Q: What surface of the target does the binder cover, and what are the starting sequences?

A: The binder, a nanobody, covers a stretch of loop and the neighbouring strands on a DUF427 domain-containing protein from Pseudomonadota. The patch mixes exposed aromatic and aliphatic side chains with acidic ones.

Target: MNQQSTRHSASDHPIVIHRHRARVTVRVGSQIVADTCKALTVHEATLPLALYIPREDVNMALLERSIHRTHCPYKGDAHYYSTFADGTWLDNVAWTYETPLPQVAQIKGHLSFYPDRIDEIIEEPFA

Starting nanobody: EVQLVESGGGVVQPGGSLRLSCAASGSIDSIRAMAWYRQAPGKQRELVALITSNGRIISADSVKGRFTISRVNAKDTVYLQMNSLRPEDTALYYCYMRVESGGEARDYWGQGTLVTVSS

The predicted pose of the binder on its target:
Amino acid sequence: MNQQSTRHSASDHPIVIHRHRARVTVRVGSQIVADTCKALTVHEATLPLALYIPREDVNMALLERSIHRTHCPYKGDAHYYSTFADGTWLDNVAWTYETPLPQVAQIKGHLSFYPDRIDEIIEEPFA
Amino acid sequence: EVQLVESGGGVVQPGGSLRLSCAASGSIDSIRAMAWYRQAPGKQRELVALITSNGRIISADSVKGRFTISRVNAKDTVYLQMNSLRPEDTALYYCYMRVESGGEARDYWGQGTLVTVSS
């Protein structure tokens, strides 16, 4: 699909990264929290597809850094973000790898959102 | 455990000003948000203003231009400057904070401080 696909070398945990061929908009409540034409599609082993959005296309002012952190042996340490929307807190709706492992360096400076923790992810395919 | 200590409520004439303050103490790793809510007799509790650790401010339309929320992170303290007070601002005002401690986020509420605006 995308000429910039990168495959992680481990055969039992493949990671393939390519440019996503759609405009991606993320909505939380009445707010657009992200809007990008430069998302990455990440295929990781048997996990659901994840869209990684450049930080510059995310309205970071709407997001609050959480103390929650996780570690992925294939991608590195993740930090999480939460937000207040429509009178309630939505915890850990997005994550990022600030220092990703070398084999997934492309996701540095990107955030990804949990589809089931936000209101809507809208994709508009390119022509 | 986290405790919120409020002060600054009282009786004031219409057009007057009050400054509410609230300080948090206890086991705090970070404070994600600080806010003021109010509840007038016969009404539901409503958000007056909220300020996040990021500096994002959310205010009720009824107080915009008159009330200003601010926070001092070094003192874990939130303020509400209330100007041009009106009788409809009469309410019990509650401090609220969402605090991260021990890997969890929890909501904490103060006991409330009464603001009465009347002649």
């Amino acid at each position: 699909m995308n000429q910039q696909s990168t495959r992680h070398s481990a055969s039992d945990h493949p990671i393939v990264i390519h440019r996503h061929r759609a405009r991606v908009t993320v909505r939380v409540g009445s707010q657009i929290v992200a809007d990008t034409c430069k998302a990455l599609t990440v295929h990781e082993a048997t996990l659901p597809l994840a869209l990684y959005i450049p930080r510059e296309d995310v309205n970071m002012a709407l997001l609050e850094r959480s103390i929650h952190r996780t570690h992925c042996p294939y991608k590195g340490d993740a930090h999480y973000y939460s937000t207040f929307a429509d009178g309630t807190w939505l915890d850990n709706v997005a994550w990022t790898y600030e220092t990703p492992l070398p084999q997934v360096a492309q996701i540095k400076g990107h955030l990804s959102f949990y589809p089931d923790r936000i209101d809507e992810i809208i994709e508009e395919p390119f022509a | 455990e986290v405790q919120l200590v409020e002060s600054g409520g009282g009786v004031v004439q219409p057009g007057g000003s009050l400054r509410l303050s609230c300080a948090a103490s206890g086991s705090i790793d970070s404070i994600r948000a600080m806010a003021w809510y109010r509840q007038a007799p016969g009404k539901q509790r409503e958000l007056v203003a909220l300020i996040t650790s990021n500096g994002r401010i959310i205010s009720a339309d009824s107080v915009k231009g008159r009330f200003t929320i601010s926070r001092v992170n070094a003192k874990d303290t939130v303020y509400l400057q209330m100007n041009s007070l009106r009788p409809e601002d009469t309410a019990l005002y509650y401090c609220y904070m969402r605090v991260e401690s021990g890997g969890e986020a929890r909501d904490y509420w103060g006991q409330g401080t009464l603001v009465t605006v009347s002649s």

Numbering runs sequentially along each chain, not by an antibody scheme. Every structure and every shift in binding described here comes from computation, not measurement. Each candidate is built on, and compared with, the best design so far, called the incumbent.

Q: What does p.Ala33Met + p.Arg98Ile do to the nanobody?

A: Ala33 in CDR1 and Arg98 in CDR3 both rest against the target's Trp89, and Arg98 forms a salt bridge with its Asp91. The candidate is a much poorer predicted binder, with no reliable placement on the target. Lost charge or added bulk could be responsible.

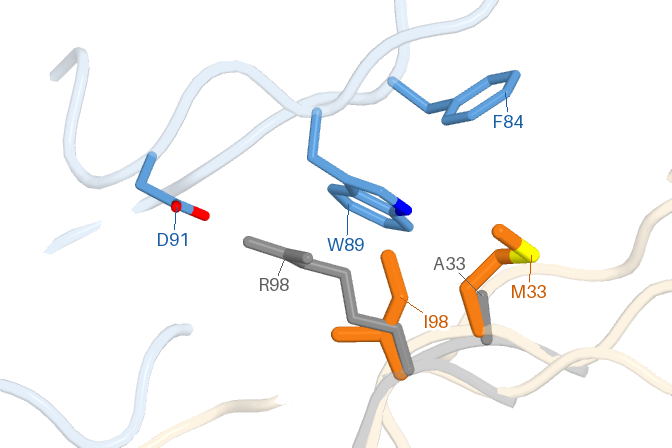
Substitutions p.Ala33Met + p.Arg98Ile, overlaid on the earlier pose near target Phe84, Trp89 and Asp91, with old side chains gray, new ones orange and target residues blue. Dashes in these pictures mark polar contacts in a single prediction; the text follows the consensus of the predictions, so the two can differ.

Q: And p.Arg98Ile alone?

A: This isolates the arginine's contacts with target Trp89 and Asp91. Again the result is a far poorer predicted binder without a dependable pose. Isoleucine offers hydrophobic surface but cannot pair with a carboxylate, which probably matters here.

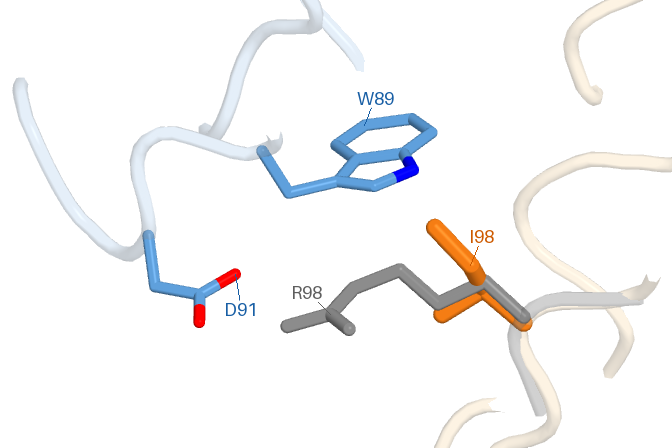
Substitution p.Arg98Ile, overlaid on the earlier pose beside target Trp89 and Asp91.

Q: What about p.Arg56Met + p.Gly103Phe?

A: Arg56 in CDR2 lies against target Leu62 and hydrogen-bonds to the backbone of Phe84, while Gly103 in CDR3 only grazes target Ile67. Together they give a much poorer predicted binder, and its position is uncertain. Methionine cannot donate the arginine's hydrogen bond, but the new phenylalanine may share the blame.

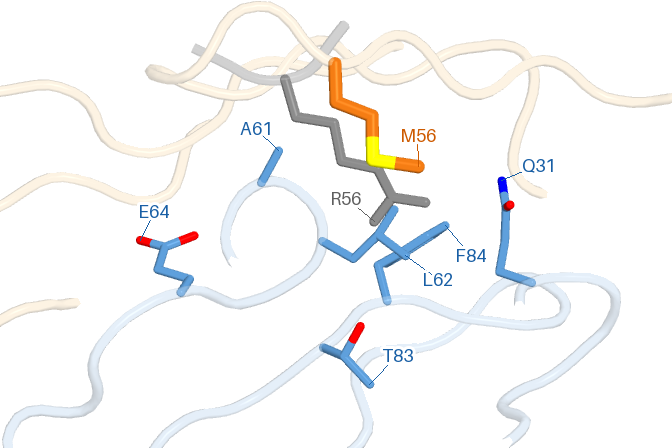
Substitution p.Arg56Met, with target residues including Leu62, Glu64 and Phe84.

Q: How does p.Asp29Leu + p.Ile58Phe + p.Glu100Ser fare?

A: Asp29 in CDR1 touches target Ile67, and Ile58 in CDR2 meets target Phe84. Glu100 in CDR3 lies along target Ser66 and Ile67, hydrogen-bonding to the latter's backbone. This is a far poorer predicted binder. No trustworthy complex emerges, and the three effects cannot be separated.

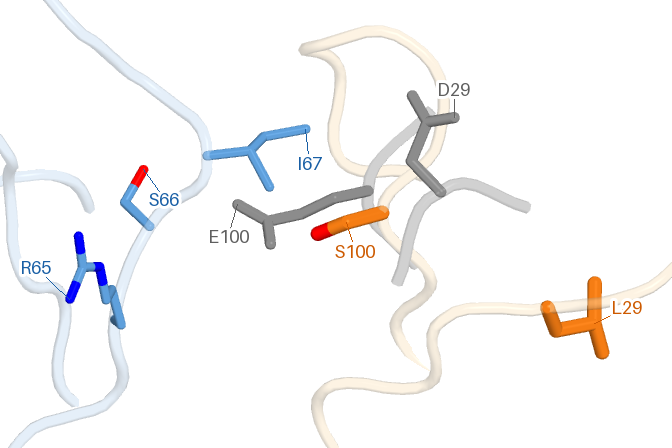
Substitutions p.Asp29Leu and p.Glu100Ser near target Arg65, Ser66 and Ile67.

Q: What happens with just p.Ile58Phe?

A: The binder's Ile58 sits against target Phe84. Replacing it is enough to make a much poorer predicted binder, with no settled pose. Pairing aromatic rings can be favorable, but this spot may suit a compact, branched side chain better.

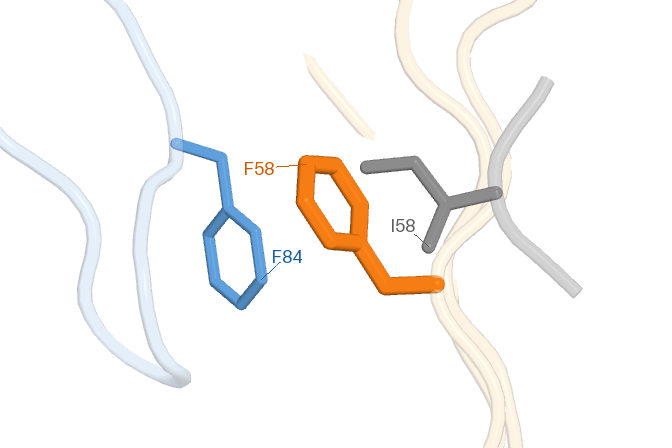
Substitution p.Ile58Phe beside target Phe84.

Q: What does p.Gly103Gln do?

A: Gly103 has no side chain and merely brushes target Ile67. The candidate is a better predicted binder and becomes the incumbent. Gln103 hydrogen-bonds to target His68 and the backbone of Arg69, although the binder's Asn54 loses its bond to the backbone of target Met60. A flexible amide probably helps by reaching polar groups that glycine leaves unused.

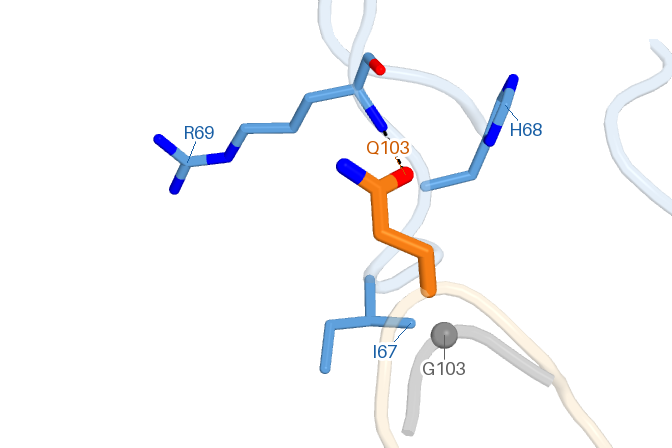
Substitution p.Gly103Gln with target Ile67, His68 and Arg69.

Q: What about p.Arg32Leu + p.Ala33Lys?

A: In CDR1, Arg32 lies against target Glu64 and Trp89 and forms a salt bridge with Asp91, while Ala33 also touches Trp89. A far poorer predicted binder results, with no credible docking. Moving the positive charge along by one residue apparently fails to replace the arginine, or lysine may crowd the tryptophan.

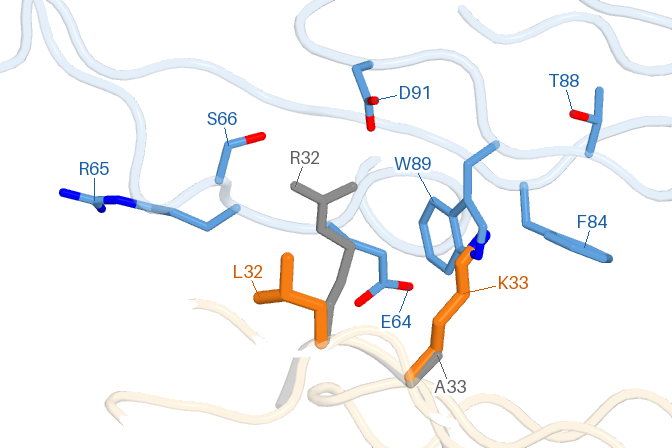
Substitutions p.Arg32Leu + p.Ala33Lys, overlaid on the earlier pose near target Glu64, Trp89 and Asp91.

Q: And p.Glu100Asp?

A: This shortens the acidic side chain that contacts target Ser66 and Ile67. It yields a poorer predicted binder. Asp100 still touches Ile67 but loses Ser66 and the backbone hydrogen bond. Elsewhere, binder Leu47 gains contact with target Phe84, but binder Asp29 leaves Ile67, Arg32 loses its salt bridge, and Asn54 loses its backbone bond to target Glu64. The shorter reach seems to shift the whole fit in this setting.

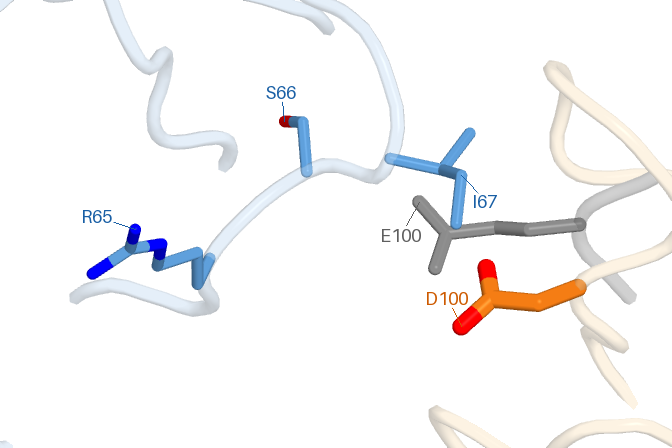
Substitution p.Glu100Asp near target Arg65, Ser66 and Ile67.

Q: How about p.Arg98Gln + p.Gln103Gly?

A: Arg98 engages target Trp89 and Asp91, and Gln103 bonds to target His68 and Arg69. The combination is a much poorer predicted binder and cannot be placed with confidence. Restoring glycine undoes the earlier gain, and a neutral amide at 98 probably cannot stand in for the charge.

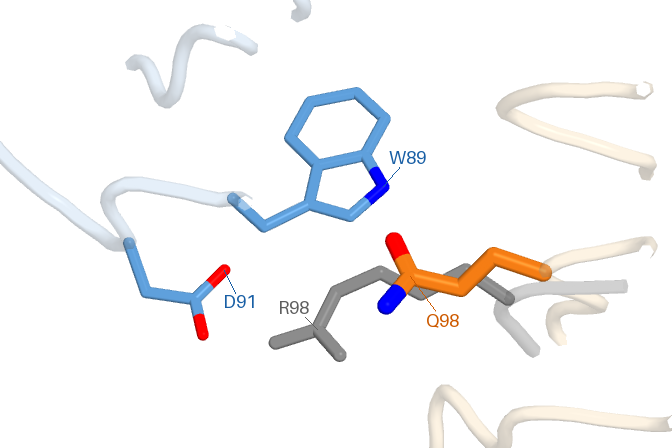
Substitution p.Arg98Gln beside target Trp89 and Asp91.

Q: What does p.Leu50Gln do?

A: Leu50 in CDR2 nestles against target Phe84. With glutamine, the nanobody is a far poorer predicted binder and has no reliable pose. The likely cost is burying a polar amide against a nonpolar ring.

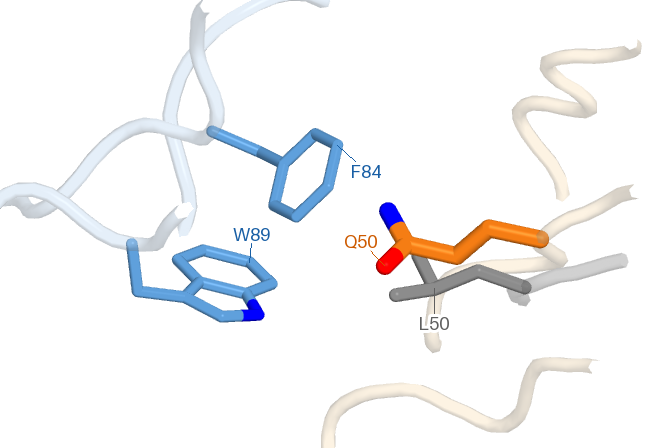
Substitution p.Leu50Gln near target Phe84 and Trp89.

Q: What comes of p.Arg98Phe?

A: An aromatic ring replaces the arginine that spans target Trp89 and Asp91. That makes a much poorer predicted binder, again without a convincing complex. Any stacking with the tryptophan apparently cannot make up for the salt bridge.

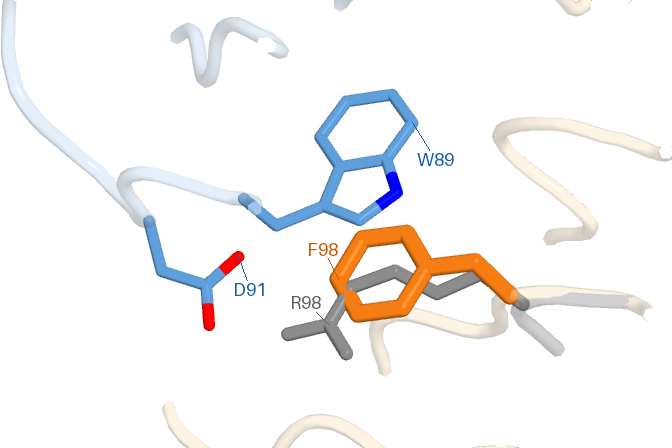
Substitution p.Arg98Phe, overlaid on the earlier pose beside target Trp89 and Asp91.

Q: And p.Arg98Asp?

A: This reverses the charge facing target Asp91 and shortens the side chain lying on Trp89. It too is a far poorer predicted binder, with an unresolved pose. Beyond losing the salt bridge, aspartate may repel Asp91.

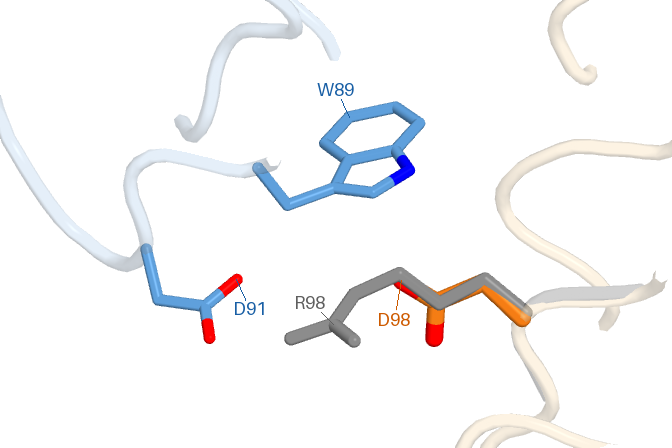
Substitution p.Arg98Asp, overlaid on the earlier pose beside target Trp89 and Asp91.

Q: What about p.Asn54Arg + p.Glu100Asp + p.Gln103Tyr?

A: Asn54 in CDR2 hydrogen-bonds to target Glu64 and the backbones of Ala61 and Leu63. Glu100 holds target Ser66 and Ile67, and Gln103 bonds to His68 and Arg69. The candidate is a much poorer predicted binder. Arg54 only leans on Glu64, Asp100 only touches Ile67, and Tyr103 scarcely reaches Ile67. Binder Leu47 gains target Phe84, but binder Asp29 and Arg32 lose packing. The loss of hydrogen bonds at all three sites plausibly explains the decline.

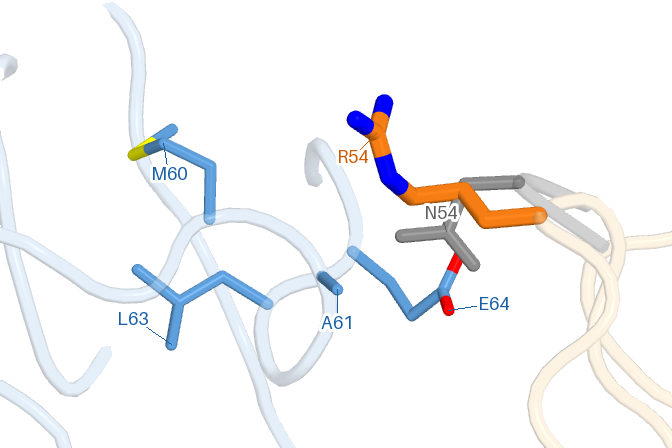
Substitution p.Asn54Arg near target Met60, Ala61, Leu63 and Glu64.

Q: How does p.Arg32Leu + p.Thr52Arg + p.Arg98His fare?

A: Both arginines flank target Trp89 and pair with Asp91, while Thr52 in CDR2 touches and hydrogen-bonds to target Glu64. The outcome is a far poorer predicted binder with no dependable placement. Leucine and a mostly neutral histidine probably leave Asp91 unpaired, and the effect of Arg52 cannot be singled out.

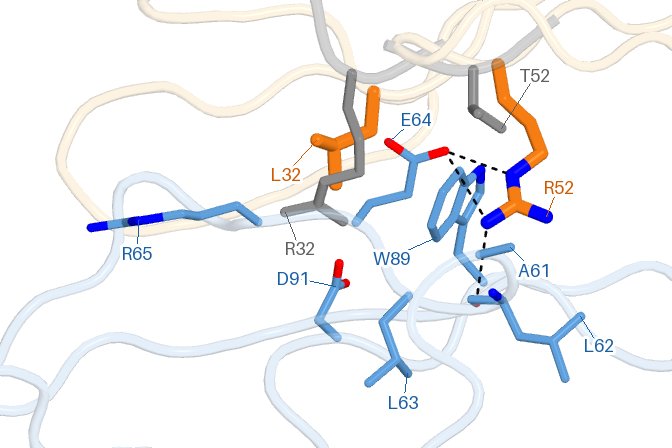
Substitutions p.Arg32Leu and p.Thr52Arg, with target residues including Glu64, Trp89 and Asp91.

Q: What does p.Ser53Arg + p.Gly102Met do?

A: Ser53 in CDR2 hydrogen-bonds to target Glu64, and Gly102 in CDR3 has no consistent contact. This pair gives a better predicted binder, which takes over as incumbent. Arg53 bonds to the backbone of target Arg65, while Met102 covers target Ile67 and bonds to His68 through its own backbone.

Binder Ser30 replaces Asp29 against Ile67, and framework Leu47 meets target Phe84. Binder Asn54 and Gln103 lose their bonds to target Ala61 and His68, respectively. Burying more of Ile67 may help, but either substitution could account for the gain.

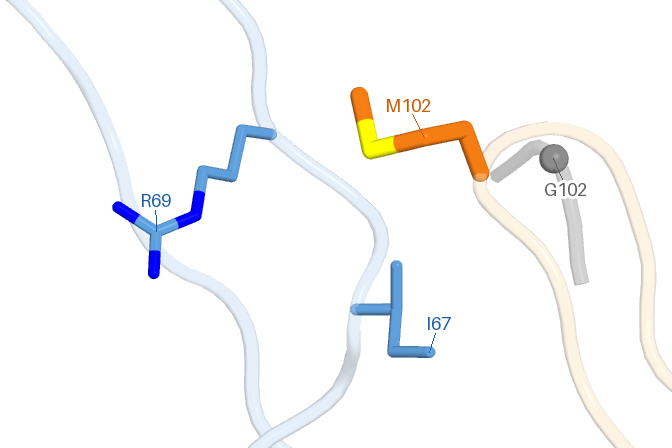
Substitution p.Gly102Met near target Ile67 and Arg69.

Q: What about p.Ser30Pro + p.Arg53Lys + p.Tyr96Phe?

A: Ser30 in CDR1 touches target Ile67, Arg53 bonds to the backbone of target Arg65, and Tyr96 in CDR3 hydrogen-bonds to target Trp89. This is a much poorer predicted binder, lacking a trustworthy pose. Phenylalanine has no hydroxyl, proline constrains the loop, and lysine has fewer hydrogen-bond donors than arginine, so any of them could contribute.

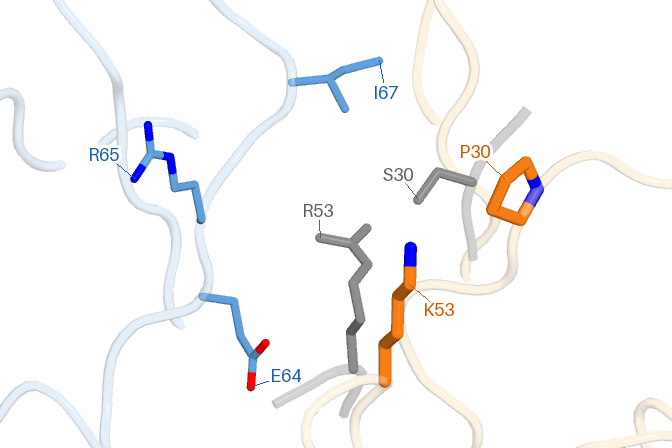
Substitutions p.Ser30Pro and p.Arg53Lys near target Glu64, Arg65 and Ile67.

Q: And p.Ala33Leu + p.Asn54Val + p.Ile58Tyr?

A: Ala33 touches target Trp89, Asn54 bonds to target Leu63 and Glu64, and Ile58 meets target Phe84. Changing them produces a far poorer predicted binder. Leu33 and Tyr58 keep their aromatic partners, but Val54 touches Glu64 without hydrogen bonding.

Binder Arg32 trades its salt bridge for a bond to the backbone of target Arg65, and binder Glu100 comes close to the like-charged target Asp91. Binder Ser30 and Arg53 lose their contacts with Ile67 and Arg65. Extra bulk may displace the nanobody and spoil its charge pairing.

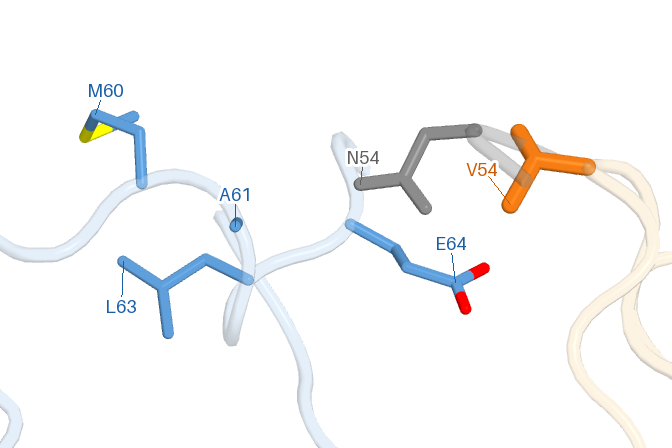
Substitution p.Asn54Val near target Met60, Ala61, Leu63 and Glu64.

Q: What happens with p.Ser30Ala + p.Asn54Ser + p.Glu100Asp?

A: Ser30 rests on target Ile67, Asn54 bonds to target Leu63 and Glu64, and Glu100 holds target Ser66 and Ile67. The candidate is a better predicted binder and becomes the incumbent. Ala30 hardly meets Ile67, while Ser54 gives up Leu63 but bonds to Glu64 through both backbone and side chain.

Asp100 now keeps the Ser66 contact and the Ile67 backbone bond that it lost earlier, so its effect seems to depend on its surroundings. Serine's hydroxyl may help, though no single substitution can be credited.

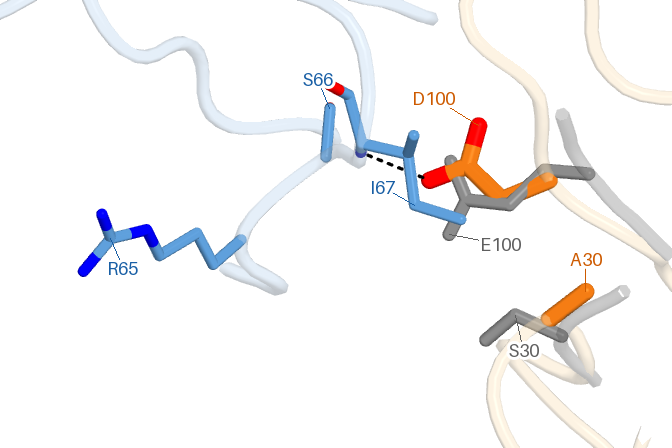
Substitutions p.Ser30Ala and p.Glu100Asp near target Arg65, Ser66 and Ile67.

Q: Which design is best overall?

A: That last incumbent, which carries p.Ser30Ala + p.Ser53Arg + p.Asn54Ser + p.Glu100Asp + p.Gly102Met + p.Gly103Gln. It is a far better predicted binder than the starting nanobody, with a confidently modelled interface, although Arg53 and Gln103 are no longer among its main contacts.

Final nanobody: EVQLVESGGGVVQPGGSLRLSCAASGSIDAIRAMAWYRQAPGKQRELVALITRSGRIISADSVKGRFTISRVNAKDTVYLQMNSLRPEDTALYYCYMRVDSMQEARDYWGQGTLVTVSS

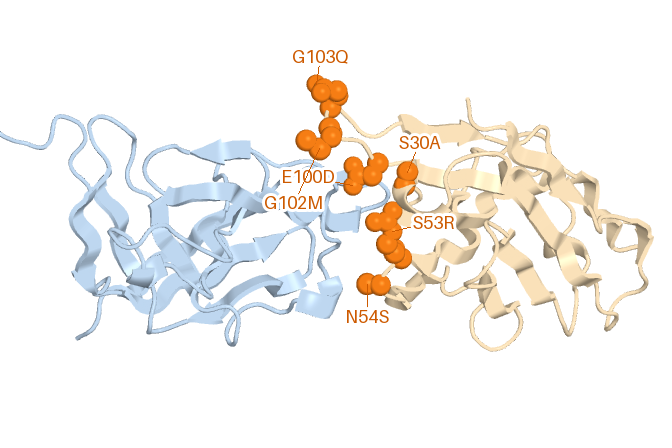
The final complex, with the target pale blue, the binder pale orange and side chains that differ from the start as orange spheres.

Q: What does this target want from a binder?

A: The predictions favor arginines at binder positions 32 and 98, lying against target Trp89 and pairing with Asp91, with the clearest evidence at 98. Small Ala33 and hydrogen-bonding Tyr96 complete that site, though neither is tested alone. Target Phe84 suits aliphatic partners, namely binder Leu47, Leu50 and Ile58, with Arg56 bonding to its backbone.

Target Glu64 is best served by small hydrogen-bonding residues, such as binder Thr52 and Ser54. Along target Ser66 to Arg69, the favored designs offer an acid at 100 that keeps its backbone bond, methionine at 102 and glutamine at 103.

The predictions argue against removing the charge at 98, making 50 polar or putting an aromatic ring at 58. More tentatively, they also disfavor enlarging 33 or giving up the hydrogen bonds at 54.